The target was a bacterial DUF3820 family protein.

Target sequence: MQQPNPEILKELVIAQMPFGKYKGRILCDLPAYYLEWFAAKGFPEGKLGMQLATLYEIKTNGLGEILEGLKKLR

Starting antibody Fv, numbered sequentially along each chain: VH: QVQLQESGPGLVKPSETLSLTCTVSGFSISGKFWHWVRQAPGKGLEWLGVIQNSKYKRYNTPFTSRLTISVDTSKNQFSLKLSSVTAADTAVYYCARQLKMALEHWGQGTLVTVSS VL: EIVLTQSPDFQSVTPKEKVTITCRASQSIFILLHWYQQKPDQSPKLLIKHAKTLESGIPSRFSGSGSGTDFTLTINSLEAEDAATYYCQQALLQYPTFGQGTKLEIK

Predicted structure:
């Protein structure tokens, strides 16, 4: 987990949120306002935090084509 | 408008801890991603780590046992501590702000020399 | 680890020439590749983000292209002030890596 593997990006479109209001939802389908809430409060430690921070940057900077490309590879 | 300034001792003895602070002005440090990058003389850029608020941190793998990055929101500062330094840690150290997944704003850099 | 390999390491160039610098990633990084310019004794300066988006204030003679693993920085008519070292950088998953750099000098 110290150094990310680019294959971890594929997990953004298959992994599920493990807790909270959106438990069970695919990470890439989390709403932007929920990711913004994490940004304000602080992302969690570890792999989940890295995944949520990545999604936050993708969704708030108009980079959604990356997610659409990853979905086609599922 | 956003300004970053590195500060700290320019000379550090081997085996001691290198300690630097980045002071951020013109913008709140909260909720943003802040990086440390270094460059040994005549060499390329080497990413050290990132911090967002107090909990979210990522360190470059070779530094995980020696590096601590922290934030002090009351002073609008974030800091670097690198323990057990050697001459190989001699470098210019930069702090930088991430915007749109790129390092858009950089401090001017501060040279730290590790020497007896 | 995503390794970025730049080519060439060094190039001696004449003003007004077209200069091309390449960056190859060991794995796909989509369009998440950024270019920096660094002049002696100065901080790096962001030129291009997301492979091809020119940063505000950067002259239009600079352009970027590519996606996936192969990326190119082009200076269409070199100026003397463009003598510098150029770095590519990726930032996937909050883990940036830099290319080794390409130094451009004026003949």
């Amino acid at each position: 987990m110290q150094q990310p593997n680019p294959e971890i990006l594929k997990e953004l479109v298959i992994a599920q949120m493990p807790f909270g209001k959106y438990k069970g939802r695919i990470l890439c389908d989390l709403p932007a306002y929920y990711l913004e809430w994490f940004a304000a409060k602080g992302f969690p430690e570890g792999k989940l935090g890295m995944q949520l921070a990545t999604l936050y940057e993708i969704k708030t900077n108009g980079l959604g084509e990356i997610l659409e490309g990853l979905k086609k590879l599922r | 408008q956003v300004q970053l300034q590195e500060s700290g001792p320019g000379l550090v003895k081997p085996s001691e801890t290198l300690s630097l602070t980045c002071t951020v002005s013109g913008f709140s440090i909260s909720g943003k991603f802040w990086h440390w990058v270094r460059q040994a003389p005549g060499k390329g850029l080497e990413w050290l780590g990132v911090i967002q608020n107090s909990k979210y941190k990522r360190y470059n793998t070779p530094f995980t046992s020696r590096l601590t990055i922290s934030v002090d929101t009351s002073k609008n500062q974030f800091s670097l501590k690198l323990s057990s330094v050697t001459a190989a840690d001699t470098a210019v150290y930069y702090c930088a702000r991430q915007l749109k997944m790129a390092l858009e704003h950089w401090g001017q850099g501060t040279l730290v020399t590790v020497s007896s | 680890e995503i390794v970025l390999t730049q080519s060439p390491d060094f190039q001696s160039v004449t003003p007004k020439e077209k200069v091309t610098i390449t960056c190859r990633a060991s794995q796909s990084i989509f369009i998440l590749l950024h270019w920096y310019q660094q002049k002696p004794d100065q901080s790096p300066k962001l030129l291009i983000k997301h492979a091809k988006t020119l940063e505000s204030g950067i002259p239009s003679r600079f352009s970027g292209s590519g996606s996936g693993t192969d990326f190119t920085l082009t200076i269409n008519s070199l100026e003397a002030e463009d003598a510098a070292t150029y770095y590519c950088q990726q930032a996937l998953l909050q883990y940036p890596t830099f290319g080794q750099g390409t130094k451009l000098e004026i003949k």

All structures and binding effects described here were predicted by computation, not measured.

## Round 1: Heavy-chain 58 and 99

Heavy-chain Arg58Asn and Leu99Gly left predicted binding essentially unchanged, so the starting design remained the template, the base for further mutations. Arg58 had hydrogen-bonded to the backbone of target Met1 and Gln2, whereas asparagine only grazed Met1 and Met50, suggesting that those bonds were dispensable. Position 99 made no lasting contact in either form.

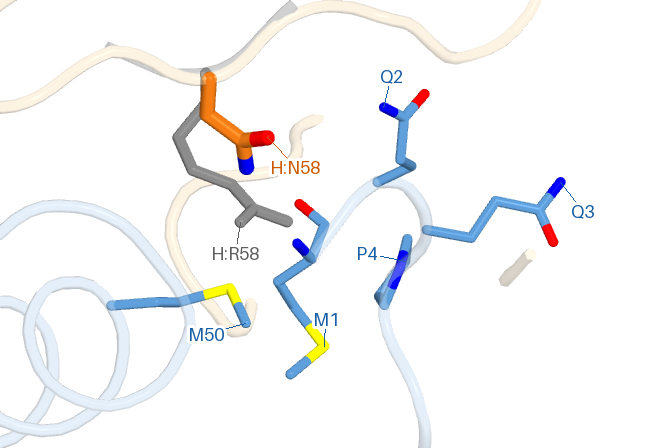
Heavy-chain Arg58Asn, with the old side chain in gray, the new one in orange and target residues including Met1, Gln2 and Met50 in blue. Dashes in these pictures mark polar contacts in a single prediction; the text counts only contacts that most of the models share.

## Round 2: Heavy-chain 52 and 56

With heavy-chain Gln52Val and Tyr56Lys, the design ranked far worse and could not be placed reliably on the target. In the template, Gln52 hydrogen-bonded to the backbone of target Ala39 and Phe43, while Tyr56 lay against target Phe43, Gly49 and Met50. Valine cannot make those bonds, and lysine brings charge to a nonpolar patch, so either could have been responsible.

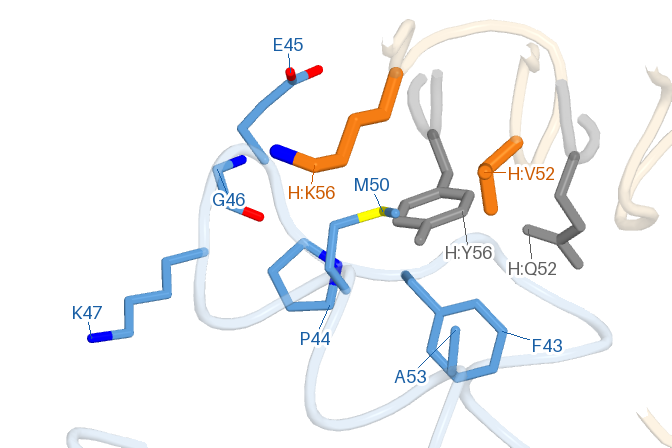
Heavy-chain Gln52Val and Tyr56Lys near target Phe43 and Met50.

## Round 3: Heavy-chain 58 and 104, light-chain 93

Heavy-chain Arg58Gln and Glu104Gln, with light-chain Leu93Ile, ranked about level with the template. Leu93 had nestled among target Pro4, Ile8, Leu9, Met50 and Thr54. Isoleucine kept only Ile8 and Met50, perhaps enough hydrophobic contact to serve. Position 58 again gave up its backbone bonds, and position 104 had no stable contact to lose.

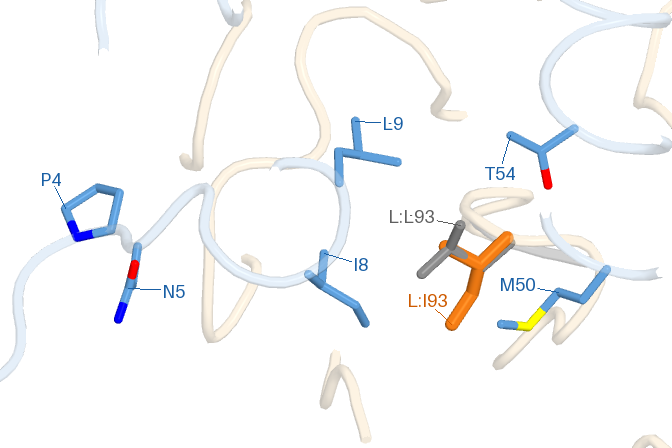
Light-chain Leu93Ile among target Pro4, Ile8, Leu9 and Met50.

## Round 4: Light-chain 93 and 95

Light-chain Leu93Ser and Tyr95Gln sharply reduced predicted binding. Serine retained only target Ile8 from the leucine's cluster, and glutamine lost the tyrosine's contacts with target Gln3 and Pro4. Smaller, more polar side chains probably covered this surface too poorly.

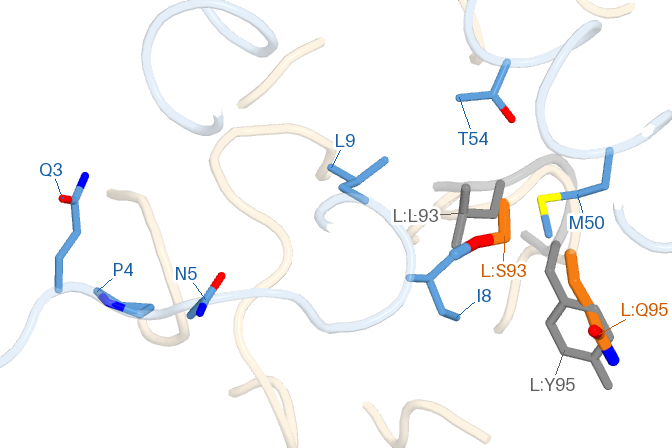
Light-chain Leu93Ser and Tyr95Gln with target Gln3, Pro4 and Ile8.

## Round 5: Heavy-chain 58 and 59, light-chain 32

The combination of heavy-chain Arg58Lys and Tyr59Lys with light-chain Leu32Arg ranked far worse. No trustworthy complex emerged to show why. Leu32 had rested on target Ile66, an unpromising partner for a charged arginine, although the heavy-chain changes near target Gln2 may also have contributed.

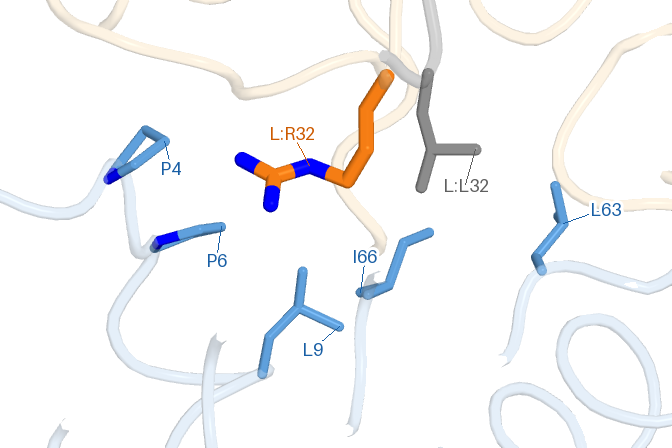
Light-chain Leu32Arg near target Leu9, Leu63 and Ile66.

## Round 6: Heavy-chain 52 and 56, light-chain 31

After heavy-chain Gln52Tyr and Tyr56Ser and light-chain Ile31Glu, the modelled interface deteriorated badly. The antibody shifted, and Tyr52 met target Phe43 and Ala53 without the glutamine's backbone bonds. Ser56 exchanged aromatic packing for a hydrogen bond to the backbone of target Pro44. Glu31 sat near target Glu65, where like charges may have added repulsion.

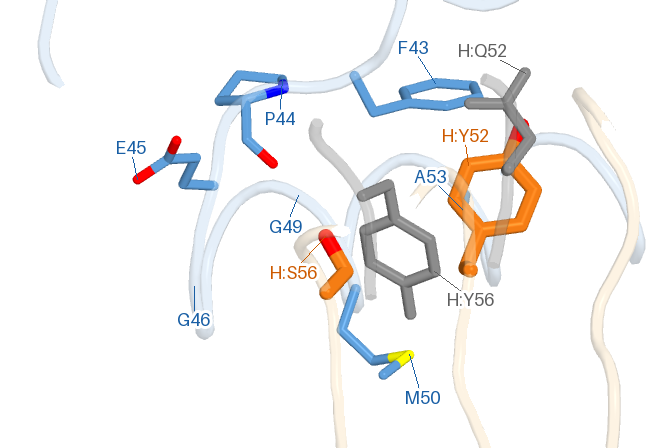
Heavy-chain Gln52Tyr and Tyr56Ser beside target Phe43, Pro44 and Ala53.

## Round 7: Heavy-chain 56 and 101, light-chain 28

Heavy-chain Tyr56Gln and Met101Tyr, together with light-chain Ser28Tyr, greatly reduced predicted binding and left the binding geometry uncertain. Removing the ring beside target Phe43 was one plausible cause, and disturbing the methionine's fit against target Glu57 and Leu63 was another. Ser28 had made no consistent contact.

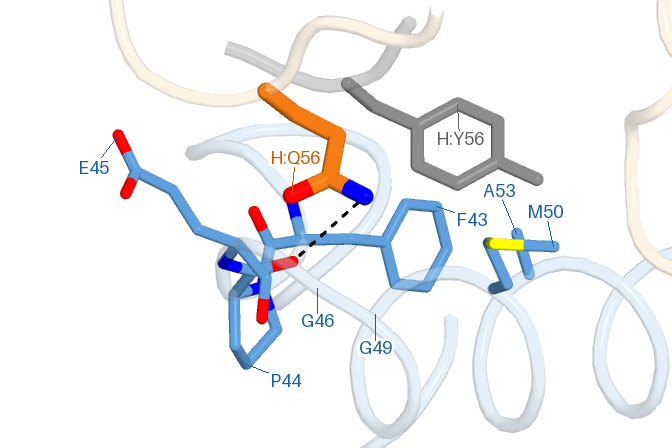
Heavy-chain Tyr56Gln near target Phe43, Gly49 and Met50.

## Round 8: Heavy-chain 33, 52 and 58

A design carrying heavy-chain Phe33Trp, Gln52Val and Arg58Asn ranked far worse. Phe33 had spanned target Phe43, Ala53, Tyr56 and Glu57, but in the shifted complex tryptophan reached only Ala53 and Glu57. Val52 lacked the glutamine's backbone bonds. Because Arg58Asn had been tolerated earlier, the other two mutations were the likelier culprits.

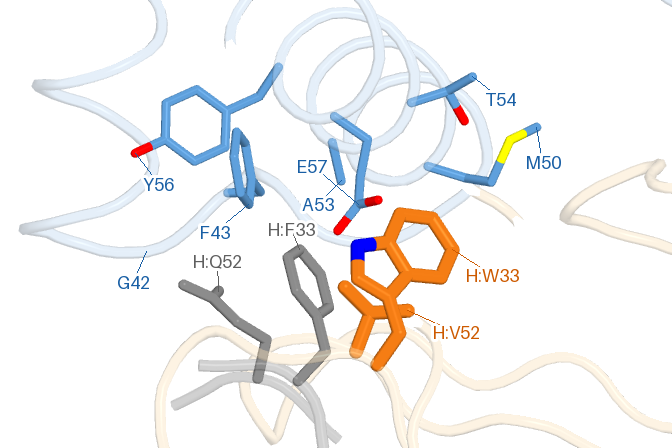
Heavy-chain Phe33Trp and Gln52Val with target Phe43, Ala53, Tyr56 and Glu57.

## Round 9: Heavy-chain 56, 58 and 100

Heavy-chain Tyr56Phe, Arg58Asn and Lys100Ala improved predicted binding, and this design became the template. Phe56 preserved the packing against target Phe43, Gly49 and Met50, Ala100 still touched target Asn61, and Asn58 dropped the arginine's backbone bonds. These contacts did not explain the gain, though a ring without a hydroxyl may have suited the nonpolar patch.

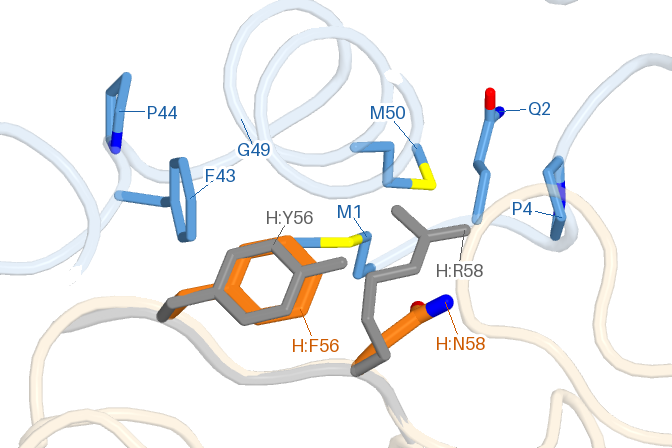
Heavy-chain Tyr56Phe and Arg58Asn with target Gln2, Phe43 and Met50.

## Round 10: Heavy-chain 101, light-chain 32 and 94

Adding heavy-chain Met101Tyr and light-chain Leu32Tyr and Gln94Leu gave a design that ranked far worse than the new template. Tyr101 touched target Glu57 and Leu63 but lost the methionine's backbone hydrogen bond to Glu57. Tyr32 gained a bond to the backbone of target Leu63, and Leu94 stayed on target Ala53. The contacts offered no clear reason for so large a drop.

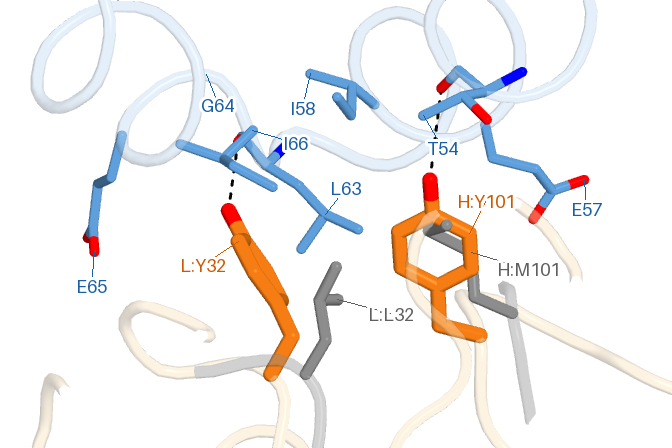
Heavy-chain Met101Tyr and light-chain Leu32Tyr around target Glu57, Leu63 and Ile66.

## Round 11: Light-chain 30 and 31

With light-chain Phe30Asn and Ile31Gln, the modelled interface deteriorated. Phe30 had covered target Leu9, Ile66 and Leu70, while asparagine reached only Ile66. Gln31 lost the isoleucine's contact with target Glu65. Uncovering that hydrophobic patch was a likely cost.

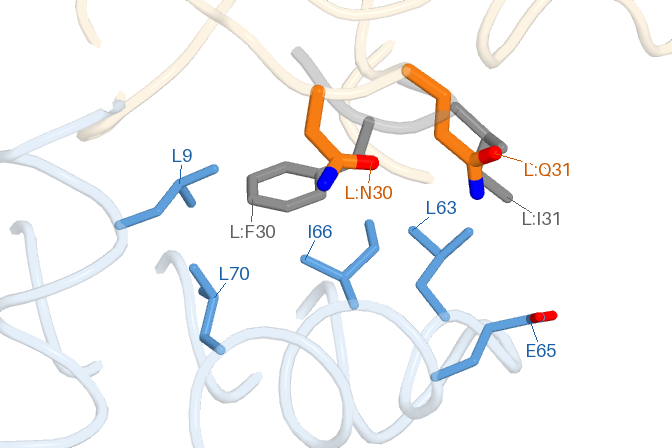
Light-chain Phe30Asn and Ile31Gln near target Leu9, Glu65, Ile66 and Leu70.

## Round 12: Heavy-chain 52 and 56, light-chain 27

Heavy-chain Gln52Met and Phe56Ile, plus light-chain Gln27Val, reduced predicted binding. The antibody moved, and Val27 lost touch with target Pro6. Ile56 kept the ring's packing partners, and Met52 lay against target Phe43 and Ala53 without bonding to the backbone. This suggested that packing alone could not replace the glutamine's amide.

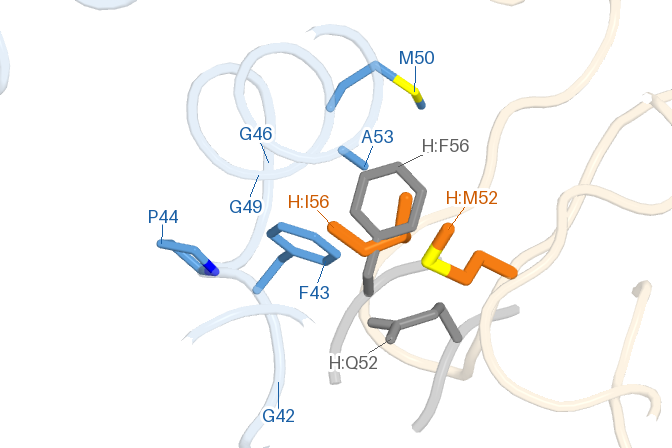
Heavy-chain Gln52Met and Phe56Ile beside target Phe43, Met50 and Ala53.

## Round 13: Heavy-chain 98 and 101, light-chain 94

With heavy-chain Gln98Ser and Met101Phe and light-chain Gln94Met, the modelled interface improved, and all three entered the template. Where Met101 had engaged target Glu57, phenylalanine also reached Thr54, Ile58 and Leu63. Met94 kept target Ala53 and added Glu57.

Heavy-chain positions 98 and 101 lost their hydrogen bonds to target Glu57, but the backbone of heavy-chain Ala100 supplied a new one. Broader nonpolar packing, with the glutamate still partnered, plausibly accounted for the combined gain.

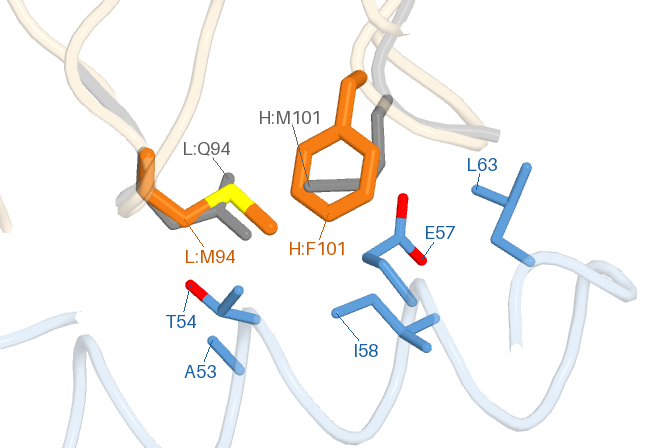
Heavy-chain Met101Phe and light-chain Gln94Met with target Ala53, Glu57, Ile58 and Leu63.

## Round 14: Heavy-chain 53, light-chain 96

Heavy-chain Asn53Gly paired with light-chain Pro96Ala ranked better, and both were carried forward. Asn53 had bonded to the backbone of target Ala40 and leaned on Gly42, which glycine merely brushed. Position 96 had no persistent contact before or after. The contacts left the improvement unexplained, though both mutations could have let their loops relax.

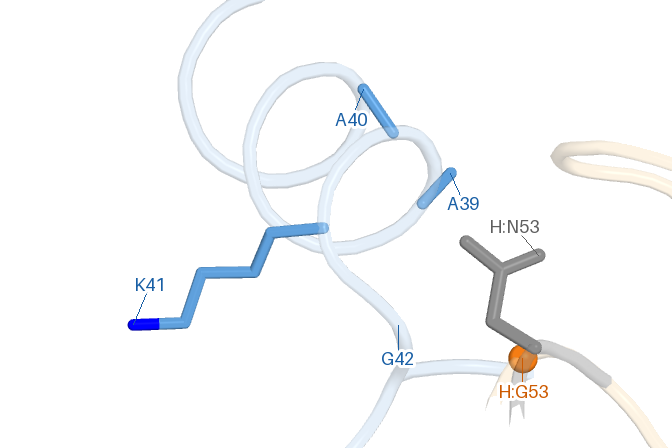
Heavy-chain Asn53Gly beside target Ala40 and Gly42.

## Round 15: Heavy-chain 33 and 99, light-chain 93

Heavy-chain Phe33His and Leu99His, alongside light-chain Leu93Asn, strongly reduced predicted binding. His33 only skimmed the surface that phenylalanine had covered. Asn93 bonded to the backbone of target Ile8 and touched Met50 but lost Pro4, Leu9 and Thr54, while His99 bonded to target Asn61. The new hydrogen bonds apparently could not repay the lost hydrophobic packing.

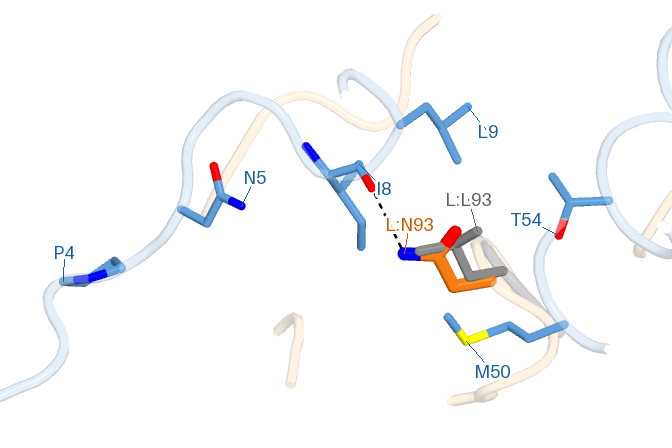
Light-chain Leu93Asn among target Pro4, Ile8, Leu9 and Met50.

## Round 16: Heavy-chain 55 and 101, light-chain 94

The variant with heavy-chain Lys55Met and Phe101Val and light-chain Met94Tyr ranked worse. Valine held on to target Glu57 but no longer reached Thr54, Ile58 or Leu63. That loss may have outweighed the new packing of Met55 against target Pro44 and Glu45, and the bond from Tyr94 to the backbone of target Ala53.

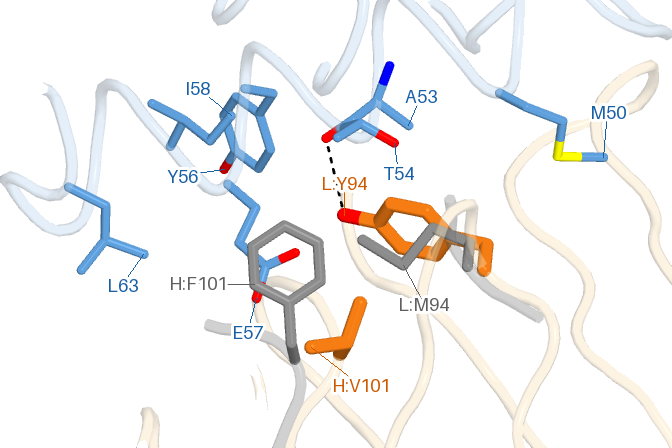
Heavy-chain Phe101Val and light-chain Met94Tyr near target Ala53, Glu57 and Ile58.

## Round 17: Light-chain 27, 32 and 93

Following light-chain Gln27Thr, Leu32Asp and Leu93Ser, the modelled interface deteriorated. Thr27 lost target Pro6, Asp32 lost target Ile66, and Ser93 made only glancing contacts. The antibody settled differently, with heavy-chain Ser54 bonding to target Glu45, probably because the light chain had given up its hydrophobic footholds.

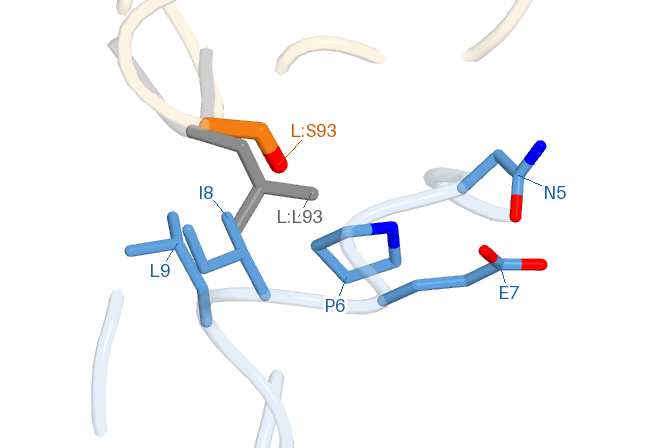
Light-chain Leu93Ser near target Pro6, Ile8 and Leu9, with the old binder overlaid on the new pose.

## Round 18: Heavy-chain 52, light-chain 93 and 95

Heavy-chain Gln52Val with light-chain Leu93Ile and Tyr95Pro ranked far worse. In a displaced complex, Val52 touched target Met50 instead of bonding to the backbone, and Ile93 met only target Pro6. Pro95 lost the tyrosine's contacts with target Gln2, Gln3 and Pro4. Since Leu93Ile had been tolerated in round 3, suspicion fell mainly on the other two.

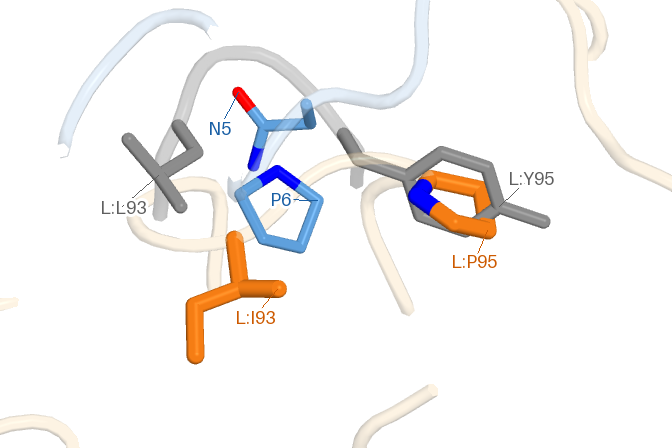
Light-chain Leu93Ile and Tyr95Pro near target Asn5 and Pro6, with the old binder overlaid on the new pose.

## What the predictions favored

The best design came from round 14 and ranked far better than the start, with a confidently modelled interface. It carried heavy-chain Asn53Gly, Tyr56Phe, Arg58Asn, Gln98Ser, Lys100Ala and Met101Phe, plus light-chain Gln94Met and Pro96Ala.

Final sequence: VH: QVQLQESGPGLVKPSETLSLTCTVSGFSISGKFWHWVRQAPGKGLEWLGVIQGSKFKNYNTPFTSRLTISVDTSKNQFSLKLSSVTAADTAVYYCARSLAFALEHWGQGTLVTVSS VL: EIVLTQSPDFQSVTPKEKVTITCRASQSIFILLHWYQQKPDQSPKLLIKHAKTLESGIPSRFSGSGSGTDFTLTINSLEAEDAATYYCQQALLMYATFGQGTKLEIK

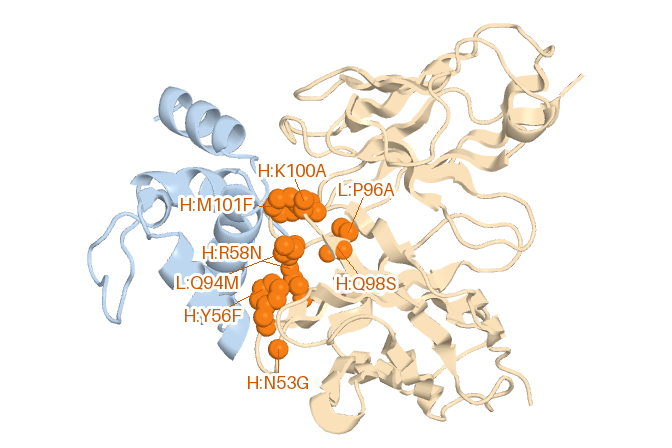
The whole final complex, with the target in pale blue, the binder in pale orange and side chains that differ from the start as orange spheres.

Mutations always came in groups, so preferences at single positions remain inferences. On the heavy chain, the predictions favored phenylalanines at 33 and 56 around target Phe43, and another at 101 against target Thr54, Glu57, Ile58 and Leu63. They also favored heavy-chain Gln52, whose amide bonded to the target backbone: every design that replaced it ranked worse. Target Glu57 kept a hydrogen-bond partner in every template.

On the light chain, they favored hydrophobic cover: Phe30 and Leu32 over target Ile66, a branched aliphatic residue at 93 against target Ile8, Met94 against target Ala53 and Glu57, and Tyr95 along the target's N-terminus.

The predictions disfavored small, polar or charged replacements at these packing sites, even when new hydrogen bonds formed. Extra bulk was no guarantee either, since designs with tryptophan at heavy-chain 33 or tyrosine at heavy-chain 101 ranked far worse. Overall, they favored well-fitted nonpolar side chains around a few well-placed hydrogen bonds.